User: What is the target?

Expert: It is a DUF7352 domain-containing protein from Rhodococcus, possibly just one domain of it.

User: Here are the sequences.

Target: MTIRTRVHRTEIPITDETVQTLRGYRRAIAVAPSRRAPTECLEVWYECADIDEDMTVRFHVHGTGHPFTHDRINAPHVGTVFTHDSQLVWHVYAEYPVSEALQ

Starting binder, an 82-residue minibinder: MSVEEFQKIVDETYEETLKAVKENPSAEENIELLKEVRKEMKKLAEKYMAHLHGEDQQIVLDLFVLLYMELDDVIEEIKAAA

In silico complex, binder last:
């Protein structure tokens, strides 16, 4: 059987942390202002495998110059997006899935 | 904790699981075993990812995904033969 990877999309609010349950999640690859609500939400694209297993992913959204509340070593940078006519800048990170017992 | 250690556990777990499936004639029990192995190995992968950094975390996740797909193949083979 050939291993297949697809790109899916999810939407997160512009807030410090958002937890998502994403089927087959492997990694986040892109982020942009939401086409539906470009001042309130971001769209995130992620690669996923064709498996019936949910992964818990924590997204972090940081304004430039704000202190981090998480360990950057465990949360790869996904992208930097501009909202409000480029007046606001957000840096987005996606934390690798971890068990709730370790959170 | 290391990627090499996790890889070894994955390899050993797969071989031991296939041996158990081969020795048990019950399709239902074998499918339950395979699903339980997927569940336990997810917990282990998440534990390793919590203690590893950077690319090593991604490698552990991908090793788990590959194991999951291999176990799914075995489940489907058992169902097709039943």
């Amino acid at each position: 059987m050939t291993i297949r990877t697809r790109v899916h999309r999810t939407e997160i609010p512009i807030t410090d942390e958002t937890v998502q349950t994403l089927r087959g999640y492997r990694r986040a690859i892109a982020v942009a202002p939401s086409r539906r609500a470009p001042t309130e939400c971001l769209e995130v694209w992620y690669e996923c495998a064709d498996i019936d297993e949910d992964m818990t992913v924590r997204f972090h959204v940081h304004g430039t110059g704000h202190p981090f509340t998480h360990d950057r070593i465990n949360a790869p940078h996904v992208g930097t997006v501009f909202t409000h006519d480029s007046q606001l800048v957000w840096h987005v990170y996606a934390e690798y899935p971890v068990s709730e017992a370790l959170q | 904790m290391s990627v090499e250690e996790f890889q070894k556990i994955v390899d050993e777990t797969y071989e031991e699981t296939l041996k158990a499936v081969k020795e048990n004639p019950s399709a239902e029990e074998n499918i339950e075993l395979l699903k339980e192995v997927r569940k336990e190995m997810k917990k282990l992968a998440e534990k390793y990812m919590a203690h590893l950094h950077g690319e090593d975390q991604q490698i552990v996740l991908d090793l788990f995904v590959l194991l999951y797909m291999e176990l799914d193949d075995v489940i489907e083979e058992i169902k097709a033969a039943a």

Where is the site?

Expert: The binder's second and third helices lie against the target's N-terminus, the strand carrying R26, the stretch from A49 to M55, and loops around N74 and Y96. All structures and binding effects here are computed, with no experimental measurements. Each design mutates the template, the best binder so far.

User: Could D62E with D73F give the binder a tighter hold?

Expert: No, the predicted hold is far looser. Binder D62 forms a salt bridge with target R26, while binder D73 grazes target M1. Glutamate keeps the charge but reaches farther, and phenylalanine adds hydrophobic bulk. No reliable pose emerges to show which matters.

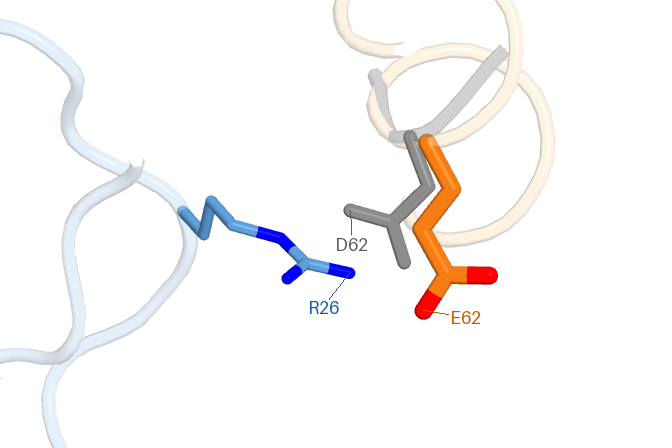
D62E laid onto the template's pose near target R26, with old side chains gray, new ones orange and target residues blue. Only one of the repeated predictions is pictured each time, with dashes for its possible hydrogen bonds; a bond that most other predictions lack is treated as absent in the text.

User: Is E46S, A50T, L52V worth ordering over the template?

Expert: Predicted binding is about the same, so the template stays. Serine still touches target S99 but loses glutamate's hydrogen bond to its backbone and the contact with target V98. Threonine reaches target L102, and valine, like leucine, only brushes target N74. Gains and losses may cancel.

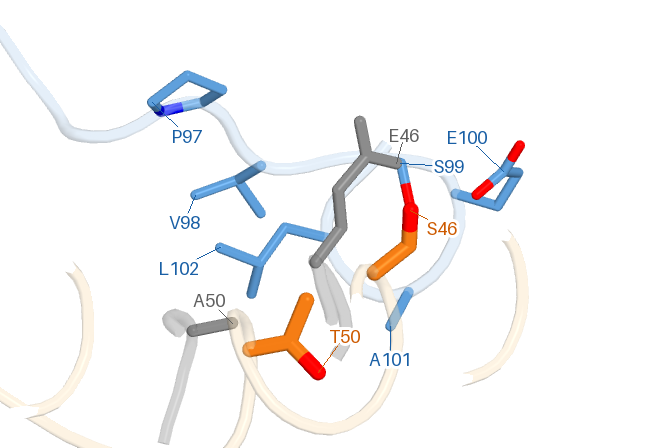
E46S and A50T beside target P97 through L102.

User: Does binding get better or worse with E46D, L61I, D62S?

Expert: Much worse, the prediction says. Binder residues 46 and 62 lose their contacts, including the salt bridge to target R26, which neutral serine cannot form. The binder adopts a different pose, with residue 61 leaving target R26 and Y96 for A30 and W45.

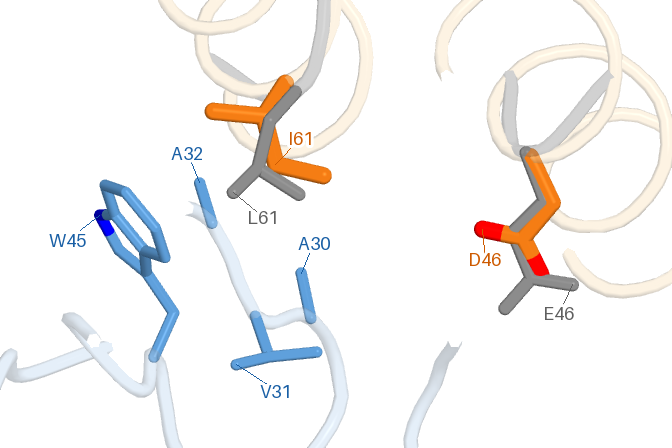
L61I and E46D near target A30 and W45, with the old binder laid onto the new pose.

User: How does M1H, T13V, H53K, Y68I look?

Expert: Poor: predicted binding deteriorates. Isoleucine keeps tyrosine's contact with target I51 but cannot make its hydrogen bonds to target E53 and the D52 backbone. Lysine gives up histidine's contact with target I73, and binder positions 1 and 13 lie outside the interface. No single cause is isolated.

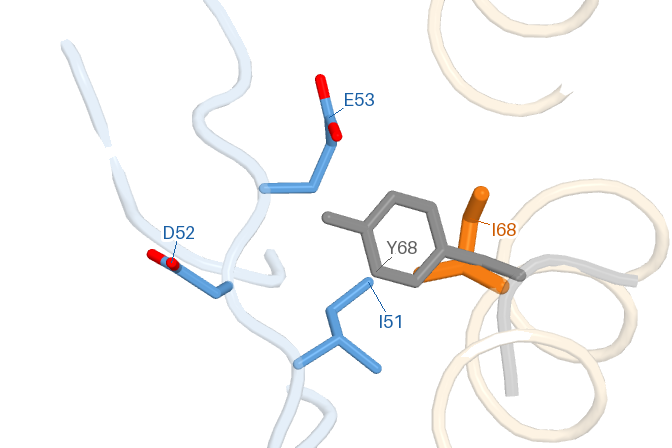
Y68I beside target I51, D52 and E53.

User: Could E46K, K47Y, Q57K, L61M tighten the hold?

Expert: No, the modelled hold is much looser. Binder K46 and Y47 reach target L102, but the hydrogen bonds from position 46 to target S99 and from 57 to target N74 disappear. Methionine keeps target R26 while trading Y96 for P97. The new contacts apparently fail to compensate.

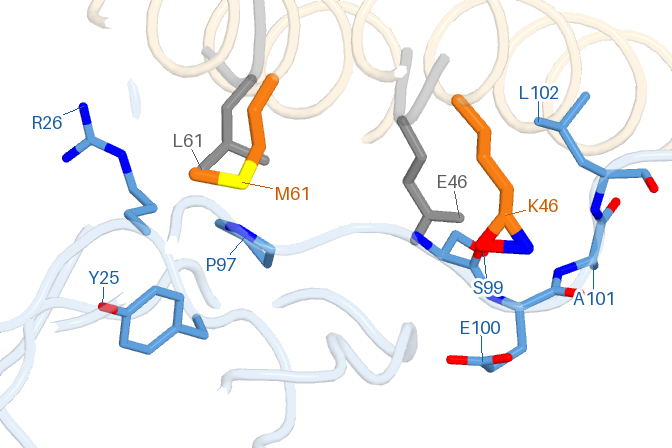
E46K and L61M near target R26, P97, S99 and L102.

User: Would R38T, V65I be a better or worse one to order?

Expert: Better; predicted binding improves, and this becomes the template. Valine touches only target I51, whereas isoleucine, one carbon larger, also reaches target I3, R26 and A49. Threonine merely skims target E53, where arginine had no lasting contact. Fuller hydrophobic packing is the likely gain, though it isn't isolated. Binder E46 also shifts to hydrogen-bond with target Y96.

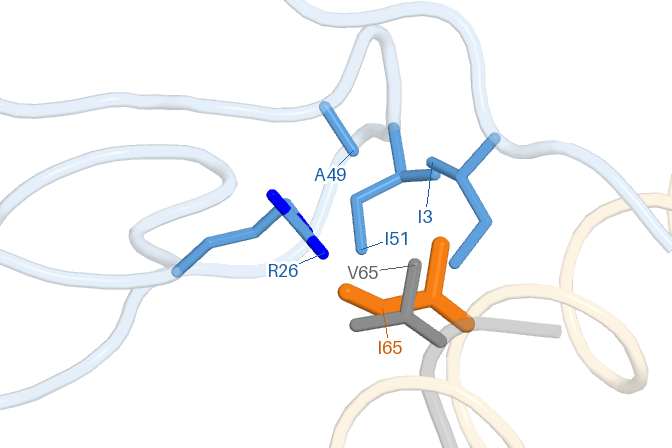
V65I among target I3, R26, A49 and I51.

User: Which way does binding go with Q57P, M69Q, D72Q?

Expert: Far worse, by prediction. Proline loses the hydrogen bond to target N74 and rests against target Y96. Binder Q69 leaves methionine's partner, target I51, and hydrogen-bonds to the target's R4 backbone. Position 72 loses its charge but has no stable contact either way. These contacts don't explain so large a drop.

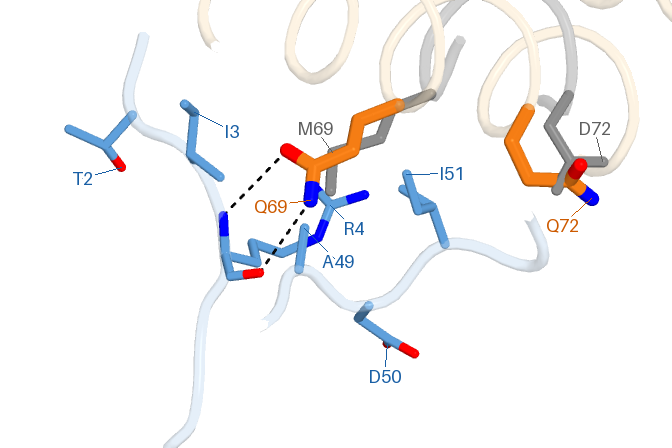
M69Q and D72Q near target I3, R4 and I51.

User: How does D62E, I65T, L66I look?

Expert: Very poor: predicted binding falls sharply, with no trustworthy pose. In the template, all three positions touch target I3, and binder D62 pairs with target R26. Threonine's hydroxyl plausibly suits this hydrophobic patch badly, though D62E also recurs from another weak design.

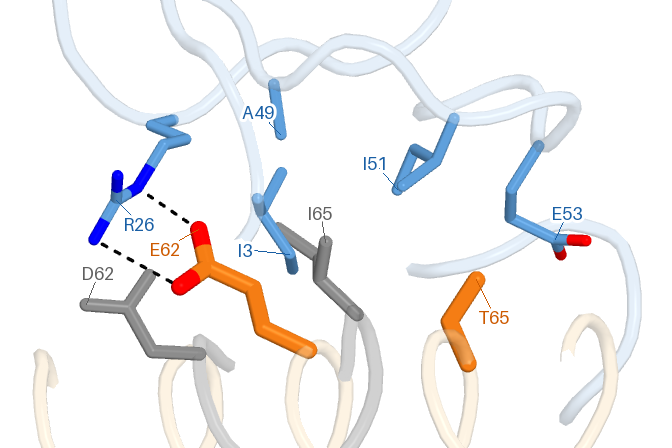
I65T and D62E near target I3, R26 and I51.

User: Could M49I, L52F, L61I grip more tightly?

Expert: No, the computed grip is far looser and the pose uncertain. In the template, binder M49 and L61 both lean on target Y96, while binder L52 is peripheral. Isoleucine branches close to the backbone and may fit these spots poorly despite being hydrophobic.

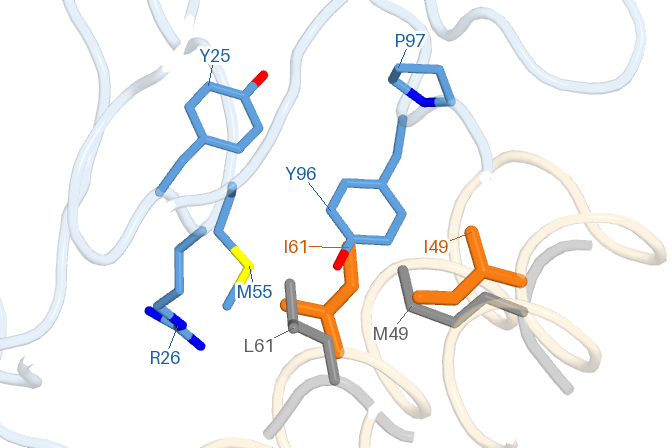
L61I and M49I near target R26, Y96 and P97.

User: Should I order A50V, Q58M, Y68W over the template?

Expert: Predicted binding drops steeply, so no. Binder A50 and Q58 only graze the target, whereas binder Y68 lies along target I51 to E53. Tryptophan may be too bulky there, but without a dependable pose that is a guess.

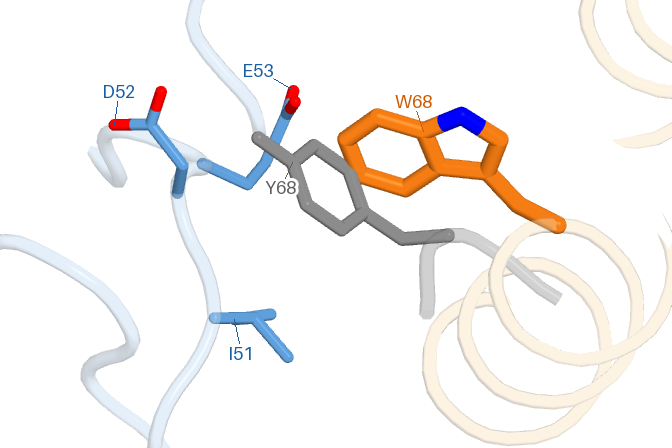
Y68W beside target I51, D52 and E53.

User: Is binding better or worse with M49I, L63E, I65A?

Expert: Much worse in the prediction, and the binder cannot be placed reliably. Alanine is probably too short to span target I3, R26 and I51 as isoleucine does. Binder M49's fit against target Y96 and P97 may also suffer, while binder L63 has no contact to lose.

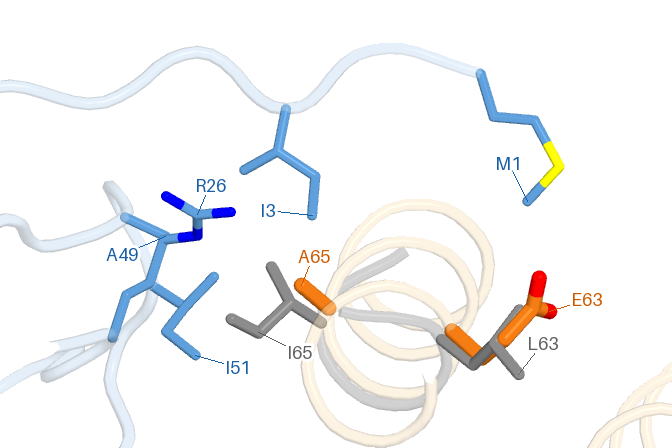
I65A and L63E laid onto the template's pose near target I3, R26 and I51.

User: How does T38N, E46K, Q57I, L61I look?

Expert: Poor: predicted binding deteriorates greatly. The pose shifts, and binder positions 46 and 57 lose their hydrogen bonds to target Y96 and N74. Binder I61 touches target P97 instead of R26 and Y96, and binder N38 makes no contact. Disturbed packing around target Y96 may contribute.

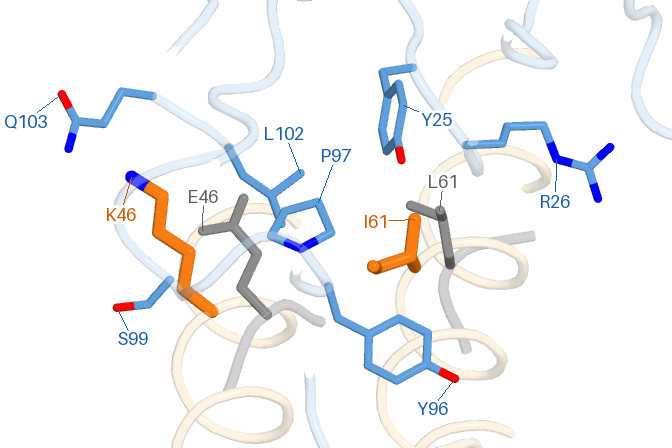
E46K and L61I near target R26, Y96, P97 and S99.

User: Could L52Y with I65W hold on more tightly?

Expert: No, the expected hold is far weaker. Tryptophan reaches target G24, E53 and M55 and hydrogen-bonds to the Y25 backbone, but gives up target I3 and R26. Tyrosine loses leucine's faint contacts. Position 65 may need a particular fit more than extra surface.

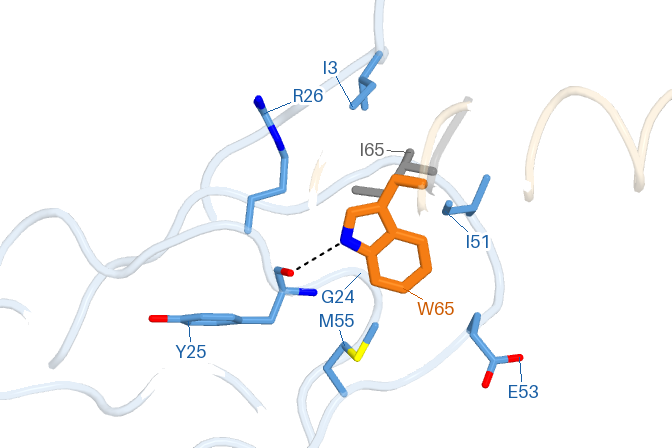
I65W among target I3, Y25, R26, I51 and M55.

User: Is M49I, Q57N a better order than the template?

Expert: No, predicted binding drops a long way. Asparagine keeps the hydrogen bond to target N74, and isoleucine keeps target Y96 while exchanging P97 for V98. Binder E46 loses its bond to target Y96. These modest changes hardly explain it, though every M49I design so far fares badly.

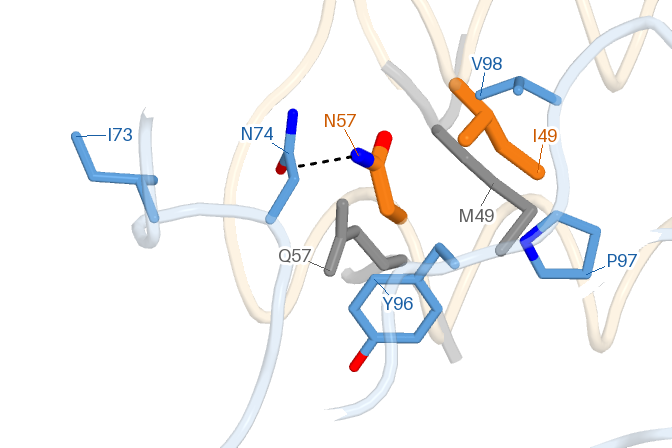
M49I and Q57N near target N74, Y96, P97 and V98.

User: Better or worse with A50K, L61V, L63V, Y68F?

Expert: Far worse, the prediction suggests. The shorter binder V61 keeps target Y96 but loses R26. Phenylalanine retains target I51 and E53 but, lacking the hydroxyl, loses the bond to the D52 backbone. Lysine touches target P97, and position 63 stays clear. The blame cannot be divided.

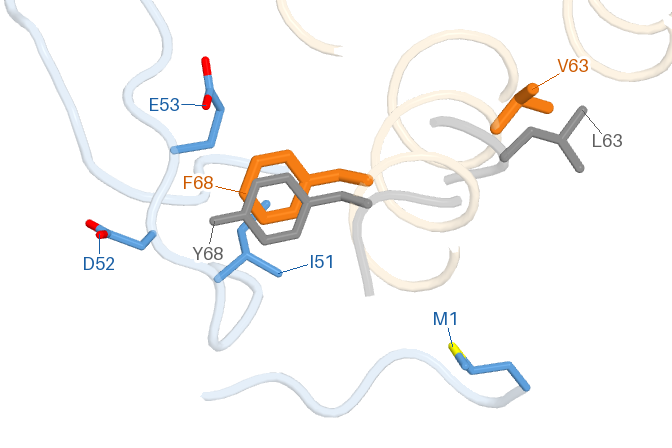
Y68F and L63V near target M1, I51, D52 and E53.

User: How does L63E, L66M look?

Expert: Very poor, with much weaker predicted binding. Methionine keeps leucine's contact with target I3 but loses target M1, and binder E46 slips off target Y96. Position 63 touches the target in neither form, so a charge there might instead disturb the binder's own helix packing.

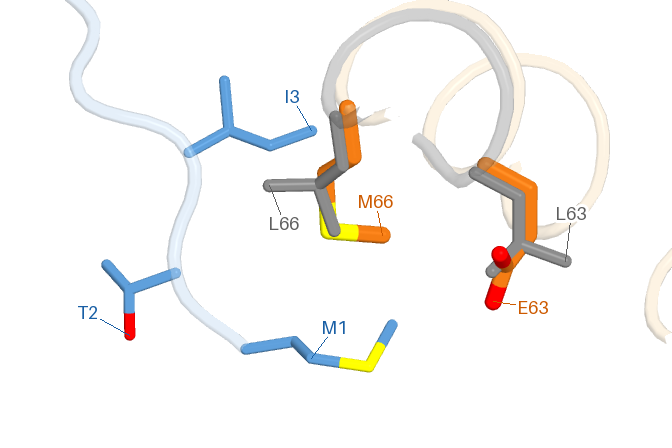
L66M and L63E near target M1, T2 and I3.

User: Could H53K, Y68A, M69Q give a tighter hold?

Expert: Yes, the predicted hold is tighter, and this is the new template. Binder Q69 leaves target I51 to lie against target I3 and R4 and hydrogen-bond to the T2 and R4 backbone, a natural job for an amide. Alanine keeps only target I51, while binder K39 gains a salt bridge to target E53. Lysine 53 leaves target I73. H53K and M69Q each appeared in weaker designs, so the combination may matter, and tyrosine 68 is evidently dispensable.

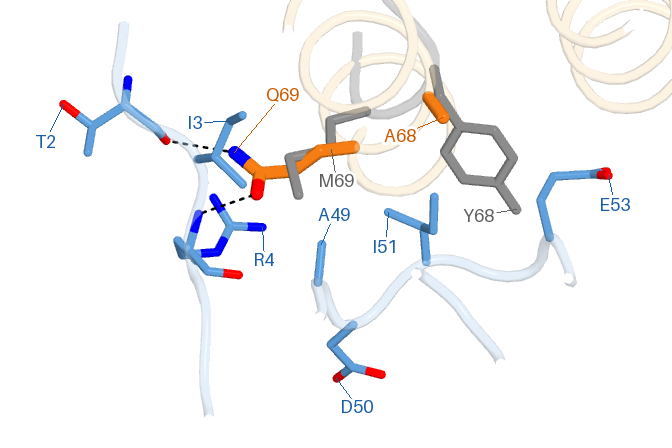
M69Q and Y68A near target T2, I3, R4 and I51.

User: What about ordering K8R, K22A, E46I, Q57P?

Expert: Predicted binding improves, so these mutations are kept. Isoleucine meets target V98 and S99 as glutamate does, and its hydrophobic surface may suit the valine better. Proline retains the contact with target Y96 and sits at the start of the binder's third helix, where its rigidity is usually tolerated. Binder positions 8 and 22 are outside the interface. The contacts change too little to assign credit.

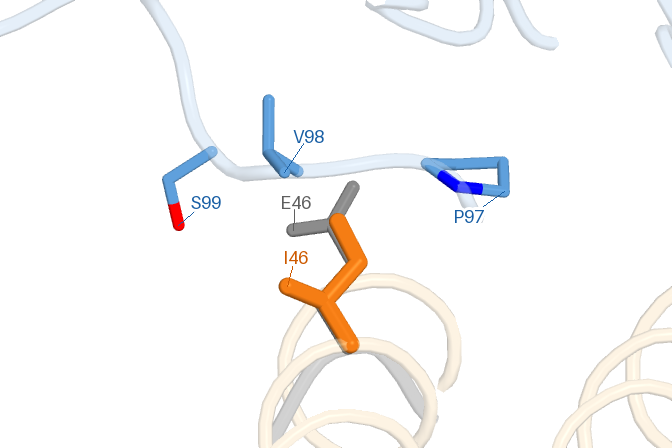
E46I beside target P97, V98 and S99.

User: Which design is best overall?

Expert: That last one, predicted to bind far better than the start, with a confidently modelled interface. It carries K8R, K22A, R38T, E46I, H53K, Q57P, V65I, Y68A and M69Q.

Final binder: MSVEEFQRIVDETYEETLKAVAENPSAEENIELLKEVTKEMKKLAIKYMAHLKGEDPQIVLDLFILLAQELDDVIEEIKAAA

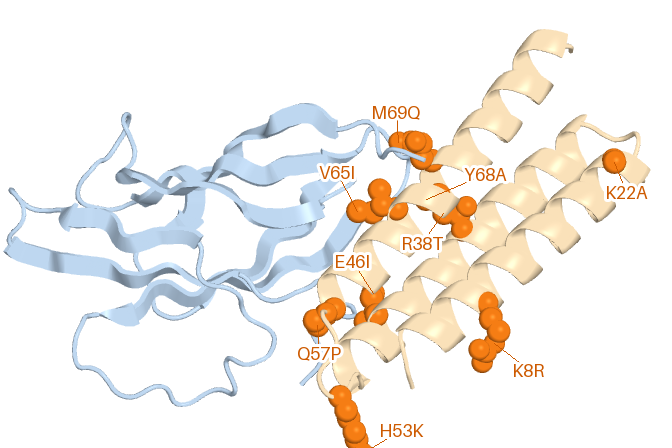
The final complex, with the target pale blue, the binder pale orange and side chains that differ from the start as orange spheres.

User: So what does this target want from a binder?

Expert: The predictions favor a closely fitted hydrophobic center on the third helix. Binder I65 spans target I3, R26 and I51, binder L61 meets target R26, M55 and P97, binder F64 lies on target E53 and M55, and binder L66 covers target M1 and I3. From the second helix, M49 and I46 line the target's P97 to S99 loop, with binder P57 against target Y96.

Around these, they favor matched polar partners: binder D62 with target R26, binder K42 with target E53, and binder Q69 with the target's N-terminal backbone. In the final model, binder D72 also bonds to the target's D52 backbone and binder D73 pairs with target R4. Alanine suffices at binder position 68.

They disfavor designs with a smaller, polar or much bulkier residue at 65, replacements for L61, D62 or L66, isoleucine at 49, lysine at 46 or glutamate at 63. Mutations always come in groups here, so each preference is an inference.